The target is a flavodoxin domain-containing protein from Nocardia.

Target sequence: MTFDNDDRAQHTVLIVYASAAGSTAQIAEFMAQRMRDKQLHVRVEPVDRAPDPGSYEAVVLGSAIHNGQFLPGFADYVRRYAASLKQRPSWLFSIGMGPALRGPVGAVFKRITPPAVTECRTMAGSRGYRAFAGVVPRPPDLRTRLLVRLFGCPFGDLRDWAAITAWTDDITAAVENTSPATRFPAAERPHD

Starting binder: GDDEVFAELKDFFDKAGTAKAFIQELRDLGYDDVAMALEALVELGIKAVRVTVFEEDEDATARIVLEFLPNGDPDNPPLRLRRIN

Modelled complex:
């Protein structure tokens, strides 16, 4: 994509993501295309090339979470632009295996919010948060595969595209509504 | 078979010994969401969790229970893996 003189004037939504293995990037690109199909002007960028959000009407922020933390650079971007992010609506998503976990361990995961998510939402003033499952590669060793499956996590592409679509549509509707004080975003609760 | 799968898992838990050691192993392997959920179970004082699912068409022949044993540090209980059928 070539940046031109009108990028700032043409883009309504900025999507910023951090991705290690590509599954988060693919989700971000899907969201961007879905919003464009709904006639929004969207720019999508990895965090290391992401612009100042100050010239955008709304921001979507997303990253995988590893060891309880968003990927390197993502938290730095949010901290760096916290004041600008607070001046406009934003939504946060995280990518991990937790939403795909079945059974009682999965049920417990869905009832808790990682501290990194709470911290990031506070810095950005995000209106909504959603955790999505990503792609879980098959571990090379049998022992690890058995261990992870014991807790109800299948391997492969676990992305729930219907859930991602619904959340994206909720964000699109919120962006099209010029009176945010009269609505709560439908994309919302960290516990489900 | 299923007996070999259970034996391998049991050996792993026997070597880990306690909840904190096992949770740290999961974090080291990159399974942070599972680790965090298990920490919450320990903090809530849960005594046992049934964990029985294998994804690939092969149903486990046993229902497996992960026990957090009461004979130890309540913040770091010893673990035991047990079949129930």
């Amino acid at each position: 994509m070539t940046f031109d003189n009108d990028d700032r004037a043409q883009h309504t939504v900025l999507i910023v993501y951090a991705s290690a293995a590509g599954s988060t990037a693919q989700i971000a690109e899907f969201m961007a295309q879905r919003m464009r199909d709904k006639q929004l002007h969207v720019r999508v960028e990895p965090v290391d090339r992401a612009p100042d959000p100050g010239s955008y009407e709304a921001v979507v922020l997303g990253s995988a979470i590893h060891n309880g933390q968003f990927l390197p650079g993502f938290a730095d971007y949010v901290r760096r632009y916290a004041a600008s992010l607070k001046q406009r609506p934003s939504w946060l998503f995280s990518i991990g295996m937790g939403p795909a976990l079945r059974g009682p361990v999965g049920a417990v995961f869905k009832r808790i919010t990682p501290p990194a998510v709470t911290e990031c939402r506070t810095m950005a003033g995000s209106r909504g948060y959603r955790a999505f499952a990503g792609v879980v590669p098959r571990p090379p060793d049998l022992r690890t595969r058995l261990l992870v499956r014991l807790f109800g996590c299948p391997f492969g592409d676990l992305r729930d595209w219907a859930a991602i679509t619904a959340w994206t549509d909720d964000i699109t509707a919120a962006v099209e509504n010029t009176s945010p004080a009269t609505r709560f975003p439908a994309a919302e609760r960290p516990h489900d | 078979g299923d007996d070999e799968v259970f034996a391998e898992l049991k050996d792993f838990f026997d070597k880990a010994g306690t909840a904190k050691a096992f949770i740290q192993e999961l974090r080291d392997l990159g399974y942070d969401d599972v680790a965090m959920a298990l920490e919450a179970l320990v903090e809530l004082g849960i005594k046992a969790v049934r964990v029985t699912v294998f994804e690939e068409d092969e149903d486990a022949t046993a229902r497996i229970v992960l026990e957090f044993l009461p004979n130890g540090d309540p913040d770091n209980p010893p673990l035991r893996l047990r079949r129930i059928n």

All structures and binding outcomes here come from computation, not from measurement.

Problem: The starting binder is the first working design. What does the mutation V34→Q, in its third helix, do?

Solution: Predicted affinity falls, so V34 stays. Valine rests against the target's L101 and F151, whereas the glutamine variant cannot be placed reliably on the target. A polar amide probably suits these oily neighbors poorly.

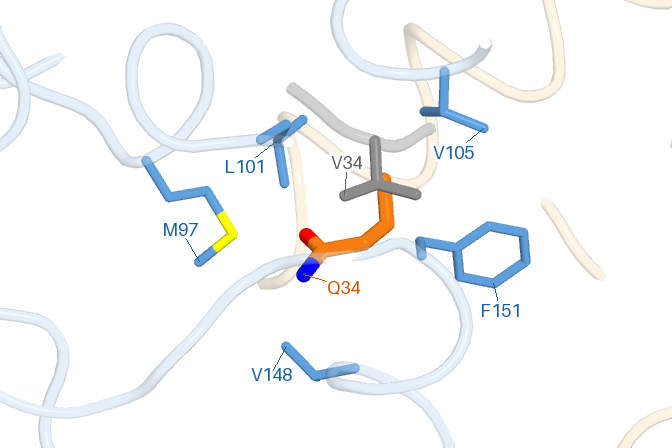
V34→Q overlaid on the starting pose, with the old side chain gray, the new one orange, and target residues, including L101 and F151, blue. In every panel, a dashed line is a polar contact in that particular model; only those that persist from model to model count as bonds in the text.

Problem: How does Y31→E, in the loop before the binder's third helix, fare?

Solution: It is computed to be unfavorable and is dropped. Tyrosine lies against the target's M97, T144 and V148; with glutamate, no dependable binding arrangement emerges. A charged group is likely a poor substitute for a ring covering this largely nonpolar patch.

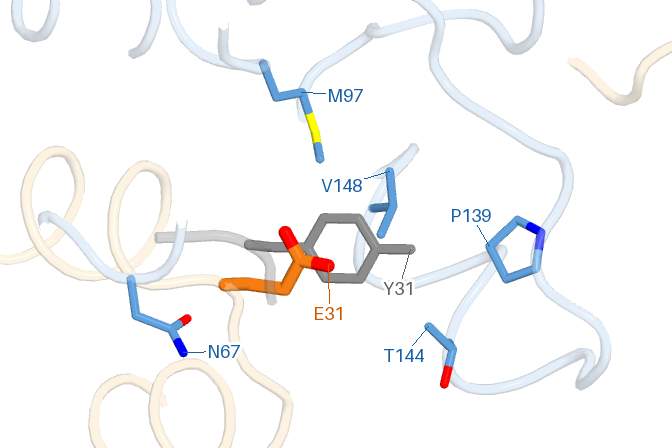
Y31→E with target residues M97, T144 and V148.

Problem: What follows from L29→Y in the binder's second helix?

Solution: The variant underperforms in silico, and leucine remains. L29 only grazes the target's T144 and L147, and the tyrosine variant's placement is uncertain, so the contacts do not explain the loss.

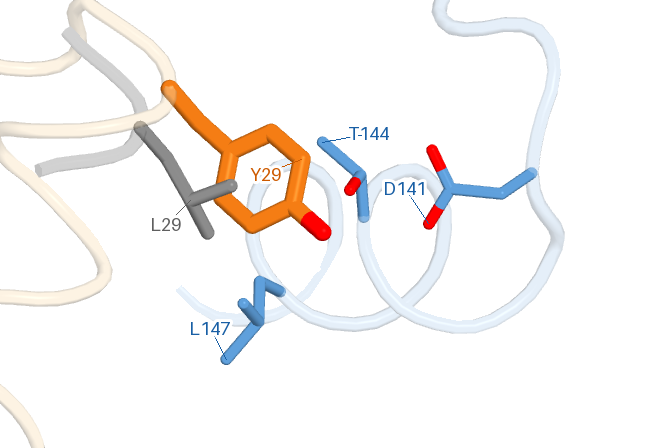
L29→Y near target residues D141, T144 and L147.

Problem: What is the effect of E8→I in the binder's first helix?

Solution: Predicted affinity rises sharply, making this the working design. Glutamate forms a salt bridge with the target's R143 and touches L146. Isoleucine gives up the bridge but nestles against both residues. Nonpolar contact, perhaps involving the arginine's hydrocarbon stem, appears more valuable here than the charge pair.

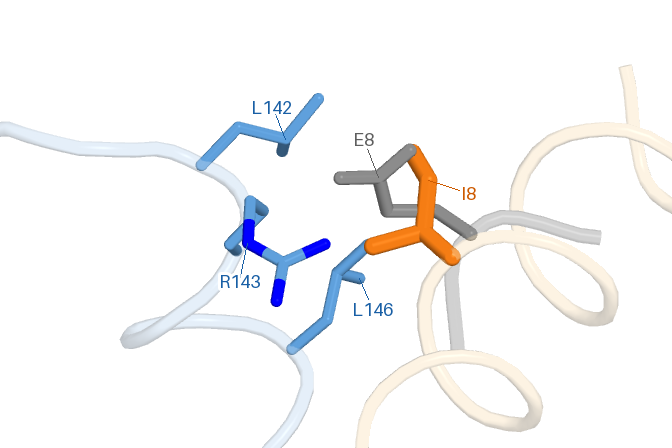
E8→I beside target residues L142, R143 and L146.

Problem: With I8 in place, how does L41→Y in the binder's third helix compare?

Solution: It is predicted to bind far worse and is discarded. Leucine touches the target's V108. Tyrosine keeps that contact, reaches V105 and hydrogen-bonds to the backbone of P104. These gains do not account for the result, though the larger ring may be hard to accommodate.

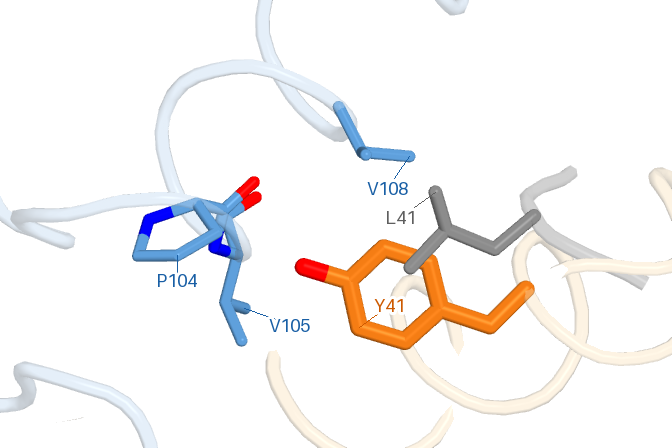
L41→Y with target residues P104, V105 and V108.

Problem: What happens when A37→I and L38→Y, in the binder's third helix, join T52→F in its first strand?

Solution: The combination is predicted to destabilize the complex greatly, and none of it is kept. In the working design, A37 sits against the target's V105, V108 and F109, L38 meets target F151, and T52 shares a backbone hydrogen bond with target L150. The variant has no trustworthy bound model. Crowding is plausible, since every side chain grows, but no single mutation can be blamed.

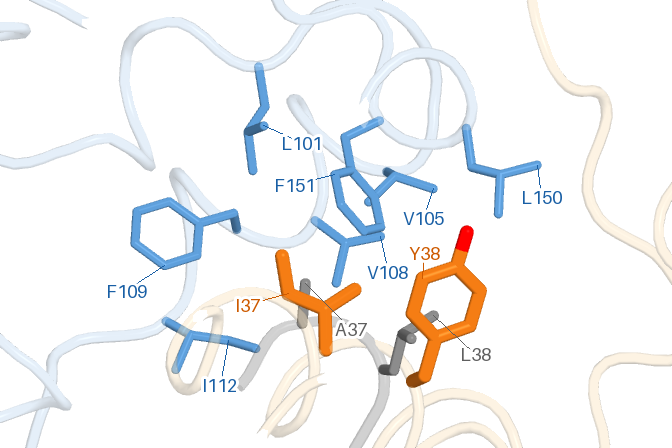
A37→I and L38→Y among target residues V105, V108, F109 and F151.

Problem: How does the binder respond to L9→F in its first helix?

Solution: Predicted affinity falls steeply, so L9 is retained. Leucine contacts the target's L146 and L150, and phenylalanine adds L147. The contacts show no obvious cause; a rigid ring may fit these helical leucines less comfortably.

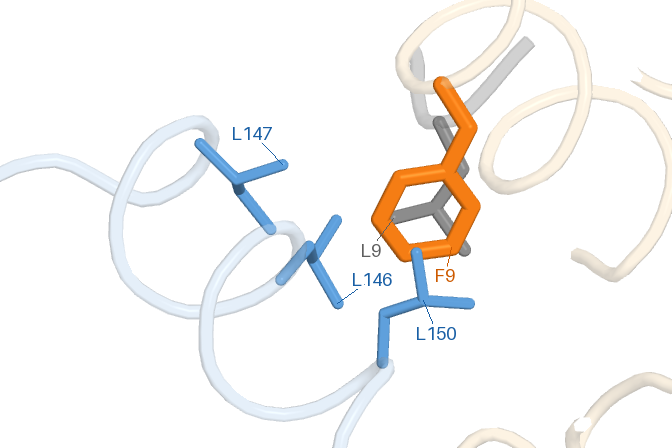
L9→F with target residues L146, L147 and L150.

Problem: What does F54→R do in the binder's first strand?

Solution: It is predicted to stabilize the complex and enters the working design. Phenylalanine leans on the target's R149 and P154, while arginine instead makes a backbone hydrogen bond with R149. Elsewhere, binder I8 gains target L142 and binder L26 gains target F151, although some other contacts lapse. The benefit may come from this resettling rather than from the charge.

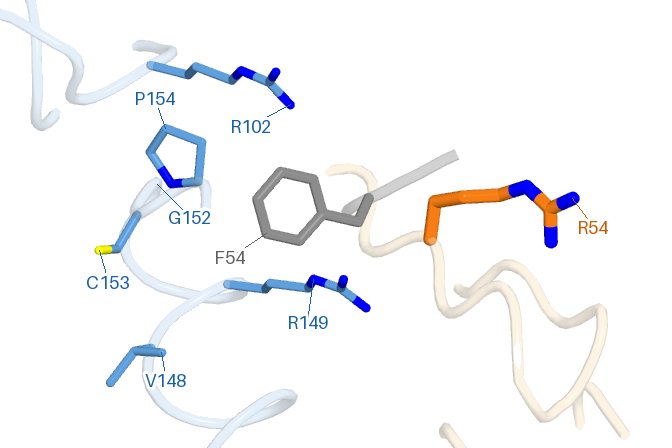
F54→R near target residues R149, C153 and P154.

Problem: Where does L66→F, in the binder's second strand, leave the prediction?

Solution: Predicted affinity is about level, and L66 stays. Leucine touches the target's F151, and phenylalanine reaches L150 too. Contacts elsewhere are both gained and lost, possibly cancelling out.

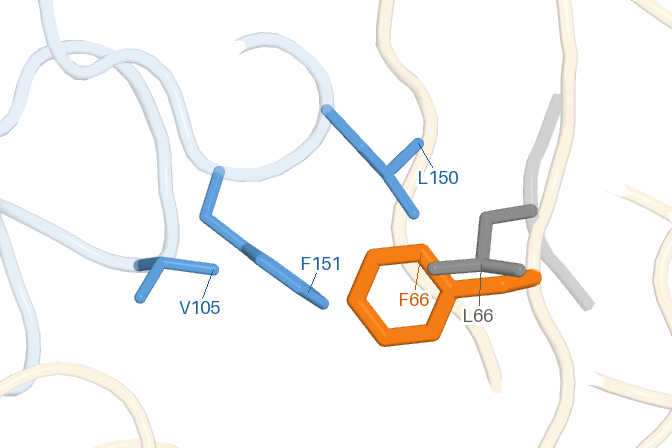
L66→F with target residues V105, L150 and F151.

Problem: What comes of I8→R in the binder's first helix?

Solution: This is computed to be strongly unfavorable, so isoleucine remains. I8 touches the target's L142, R143 and L146, of which arginine keeps only L142. Binder D11 also loses its salt bridge to target R143, although binder E25 gains one. With glutamate and arginine both trailing isoleucine, position 8 seems to need a nonpolar side chain.

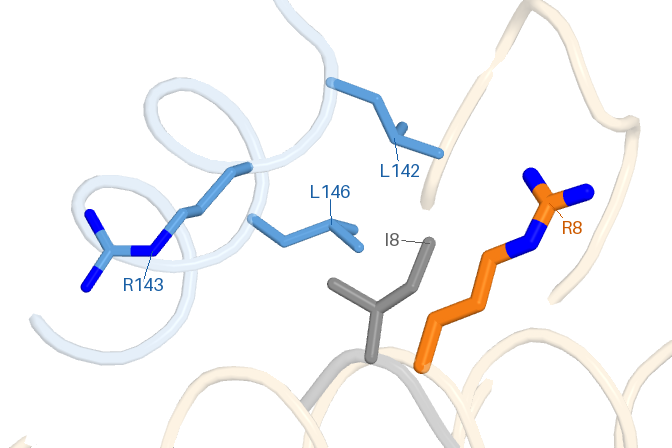
I8→R beside target residues L142, R143 and L146.

Problem: How does E58→R, in the loop after the binder's first strand, perform?

Solution: It makes little difference in silico and is not adopted. Either side chain touches the target's L142, which may matter more than its charge. Arginine also comes close to the target's positive R145, without an evident net cost.

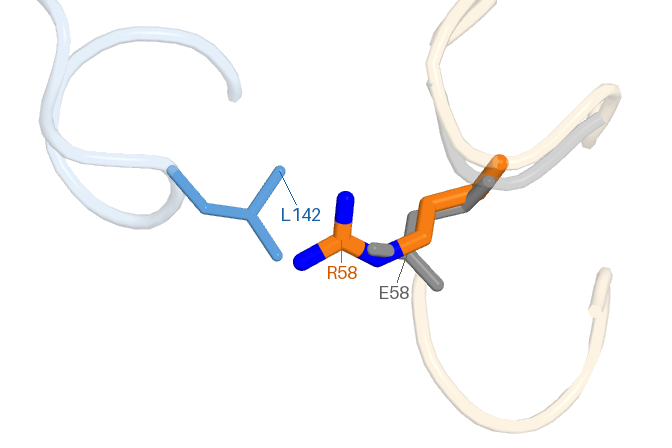
E58→R next to target residue L142.

Problem: What results from combining E25→T in the binder's second helix, V51→L in its first strand and I64→A in its second strand?

Solution: The variant is predicted to bind better and becomes the working design. V51 touches the target's L150, while the longer leucine also reaches F151. T25 gives up glutamate's contact with target L147, and A64 gives up isoleucine's with target L150. Binder F13 additionally meets target F151. Repacking around that ring may help, but the mutations' contributions cannot be separated.

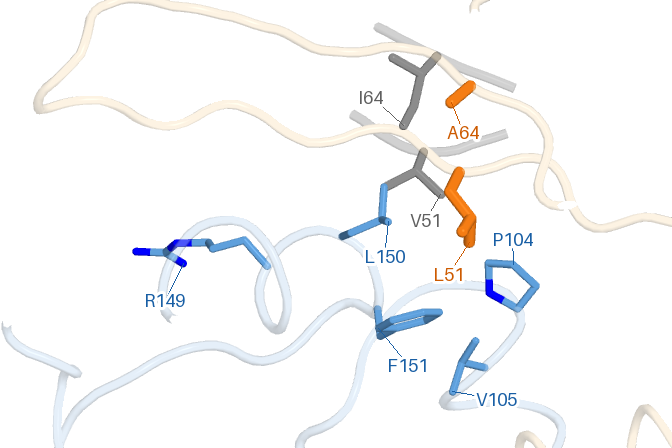
V51→L and I64→A with target residues including L150 and F151.

Problem: How do V34→F and A40→E, in the binder's third helix, fare together with L51→Y in its first strand?

Solution: They underperform the working design in silico and are left out. Phenylalanine keeps valine's contacts with the target's L101 and F151, adding M97, V148 and C153. E40 presses on target V108 and I112, which alanine only brushes. Y51 keeps target L150 but trades F151 for V105. Extra bulk, or a charge against nonpolar residues, could be responsible; binder D32 also loses its hydrogen bond to target N67.

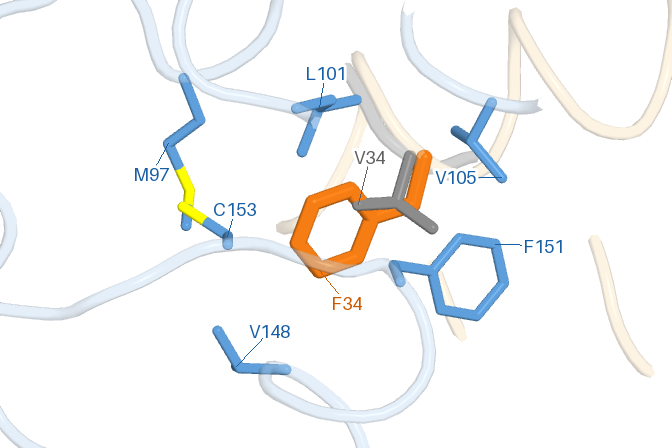
V34→F among target residues M97, L101, V148, F151 and C153.

Problem: What is the effect of L29→N in the binder's second helix?

Solution: It is predicted to destabilize the complex, so L29 stays. Leucine's faint contact with the target's T144 and L147 gives way to no lasting contact. Since tyrosine also fares worse, leucine may serve mainly to support the binder's own helix.

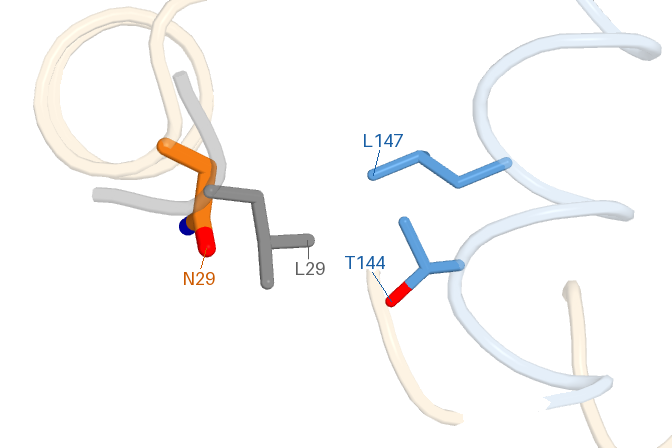
L29→N near target residues T144 and L147.

Problem: What happens with L29→F in the binder's second helix, G30→A in the adjoining loop and L81→F in its third strand?

Solution: Predicted affinity falls, and the working design stands. L29 skims the target's T144 and L147, and G30 its M97, but neither replacement holds a steady contact. F81 settles against target L150, which leucine hardly reaches. Meanwhile, binder L26 loses target L147, and binder V53 loses target R149 and L150. These losses may outweigh the gains, though which mutation causes them is unclear.

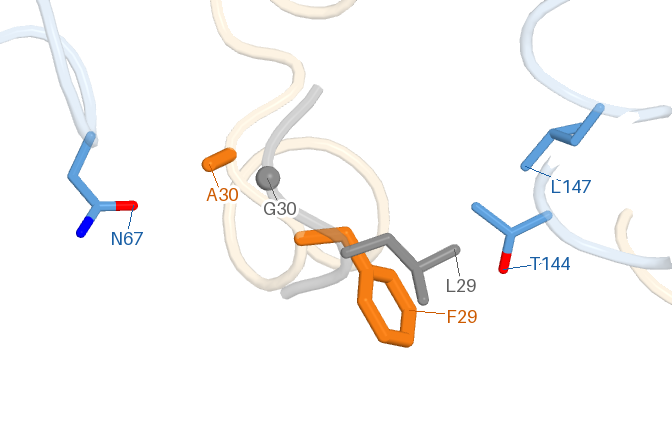
L29→F and G30→A with target residues N67, T144 and L147.

The best design overall carries E8→I, E25→T, V51→L, F54→R and I64→A. It is predicted to bind far better than the start, and its interface is modelled with confidence.

Final binder: GDDEVFAILKDFFDKAGTAKAFIQTLRDLGYDDVAMALEALVELGIKAVRLTVREEDEDATARAVLEFLPNGDPDNPPLRLRRIN

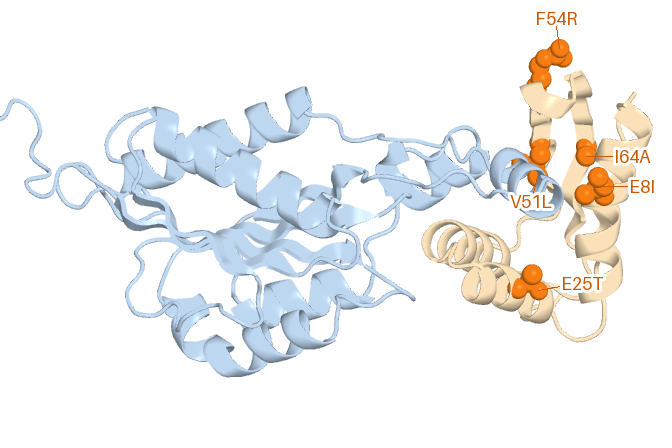
The final complex, with the target pale blue, the binder pale orange and side chains that differ from the start as orange spheres.

The predictions favor a binder that covers the target's helical L146, L147, L150 and F151 with nonpolar side chains. Binder V5, I8, L9, F12, F13, F22, L26, L38, L51 and L66 provide that cover, with isoleucine much preferred to either charge at position 8. Compact V34, A37 and L41 meet the target's hydrophobic stretch from L101 to F109, while aromatic Y31 spans target M97, T144 and V148.

Polar contacts complete the modelled interface. Binder D11 pairs with target R143, binder E55 and D57 pair with target R138 and R145, and binder D32 and D33 hydrogen-bond to the backbone of target loops. Arginine is favored over phenylalanine at binder position 54, whereas F66 and R58 are merely tolerated.

The predictions argue against glutamine at binder position 34, glutamate at 31, replacing L29, and aromatic rings at 9 or 41. Extra bulk at 34, 37 and 38 is also suspect, though tested only in combinations. They favor nonpolar side chains sized to their sites over ones that simply touch more of the target.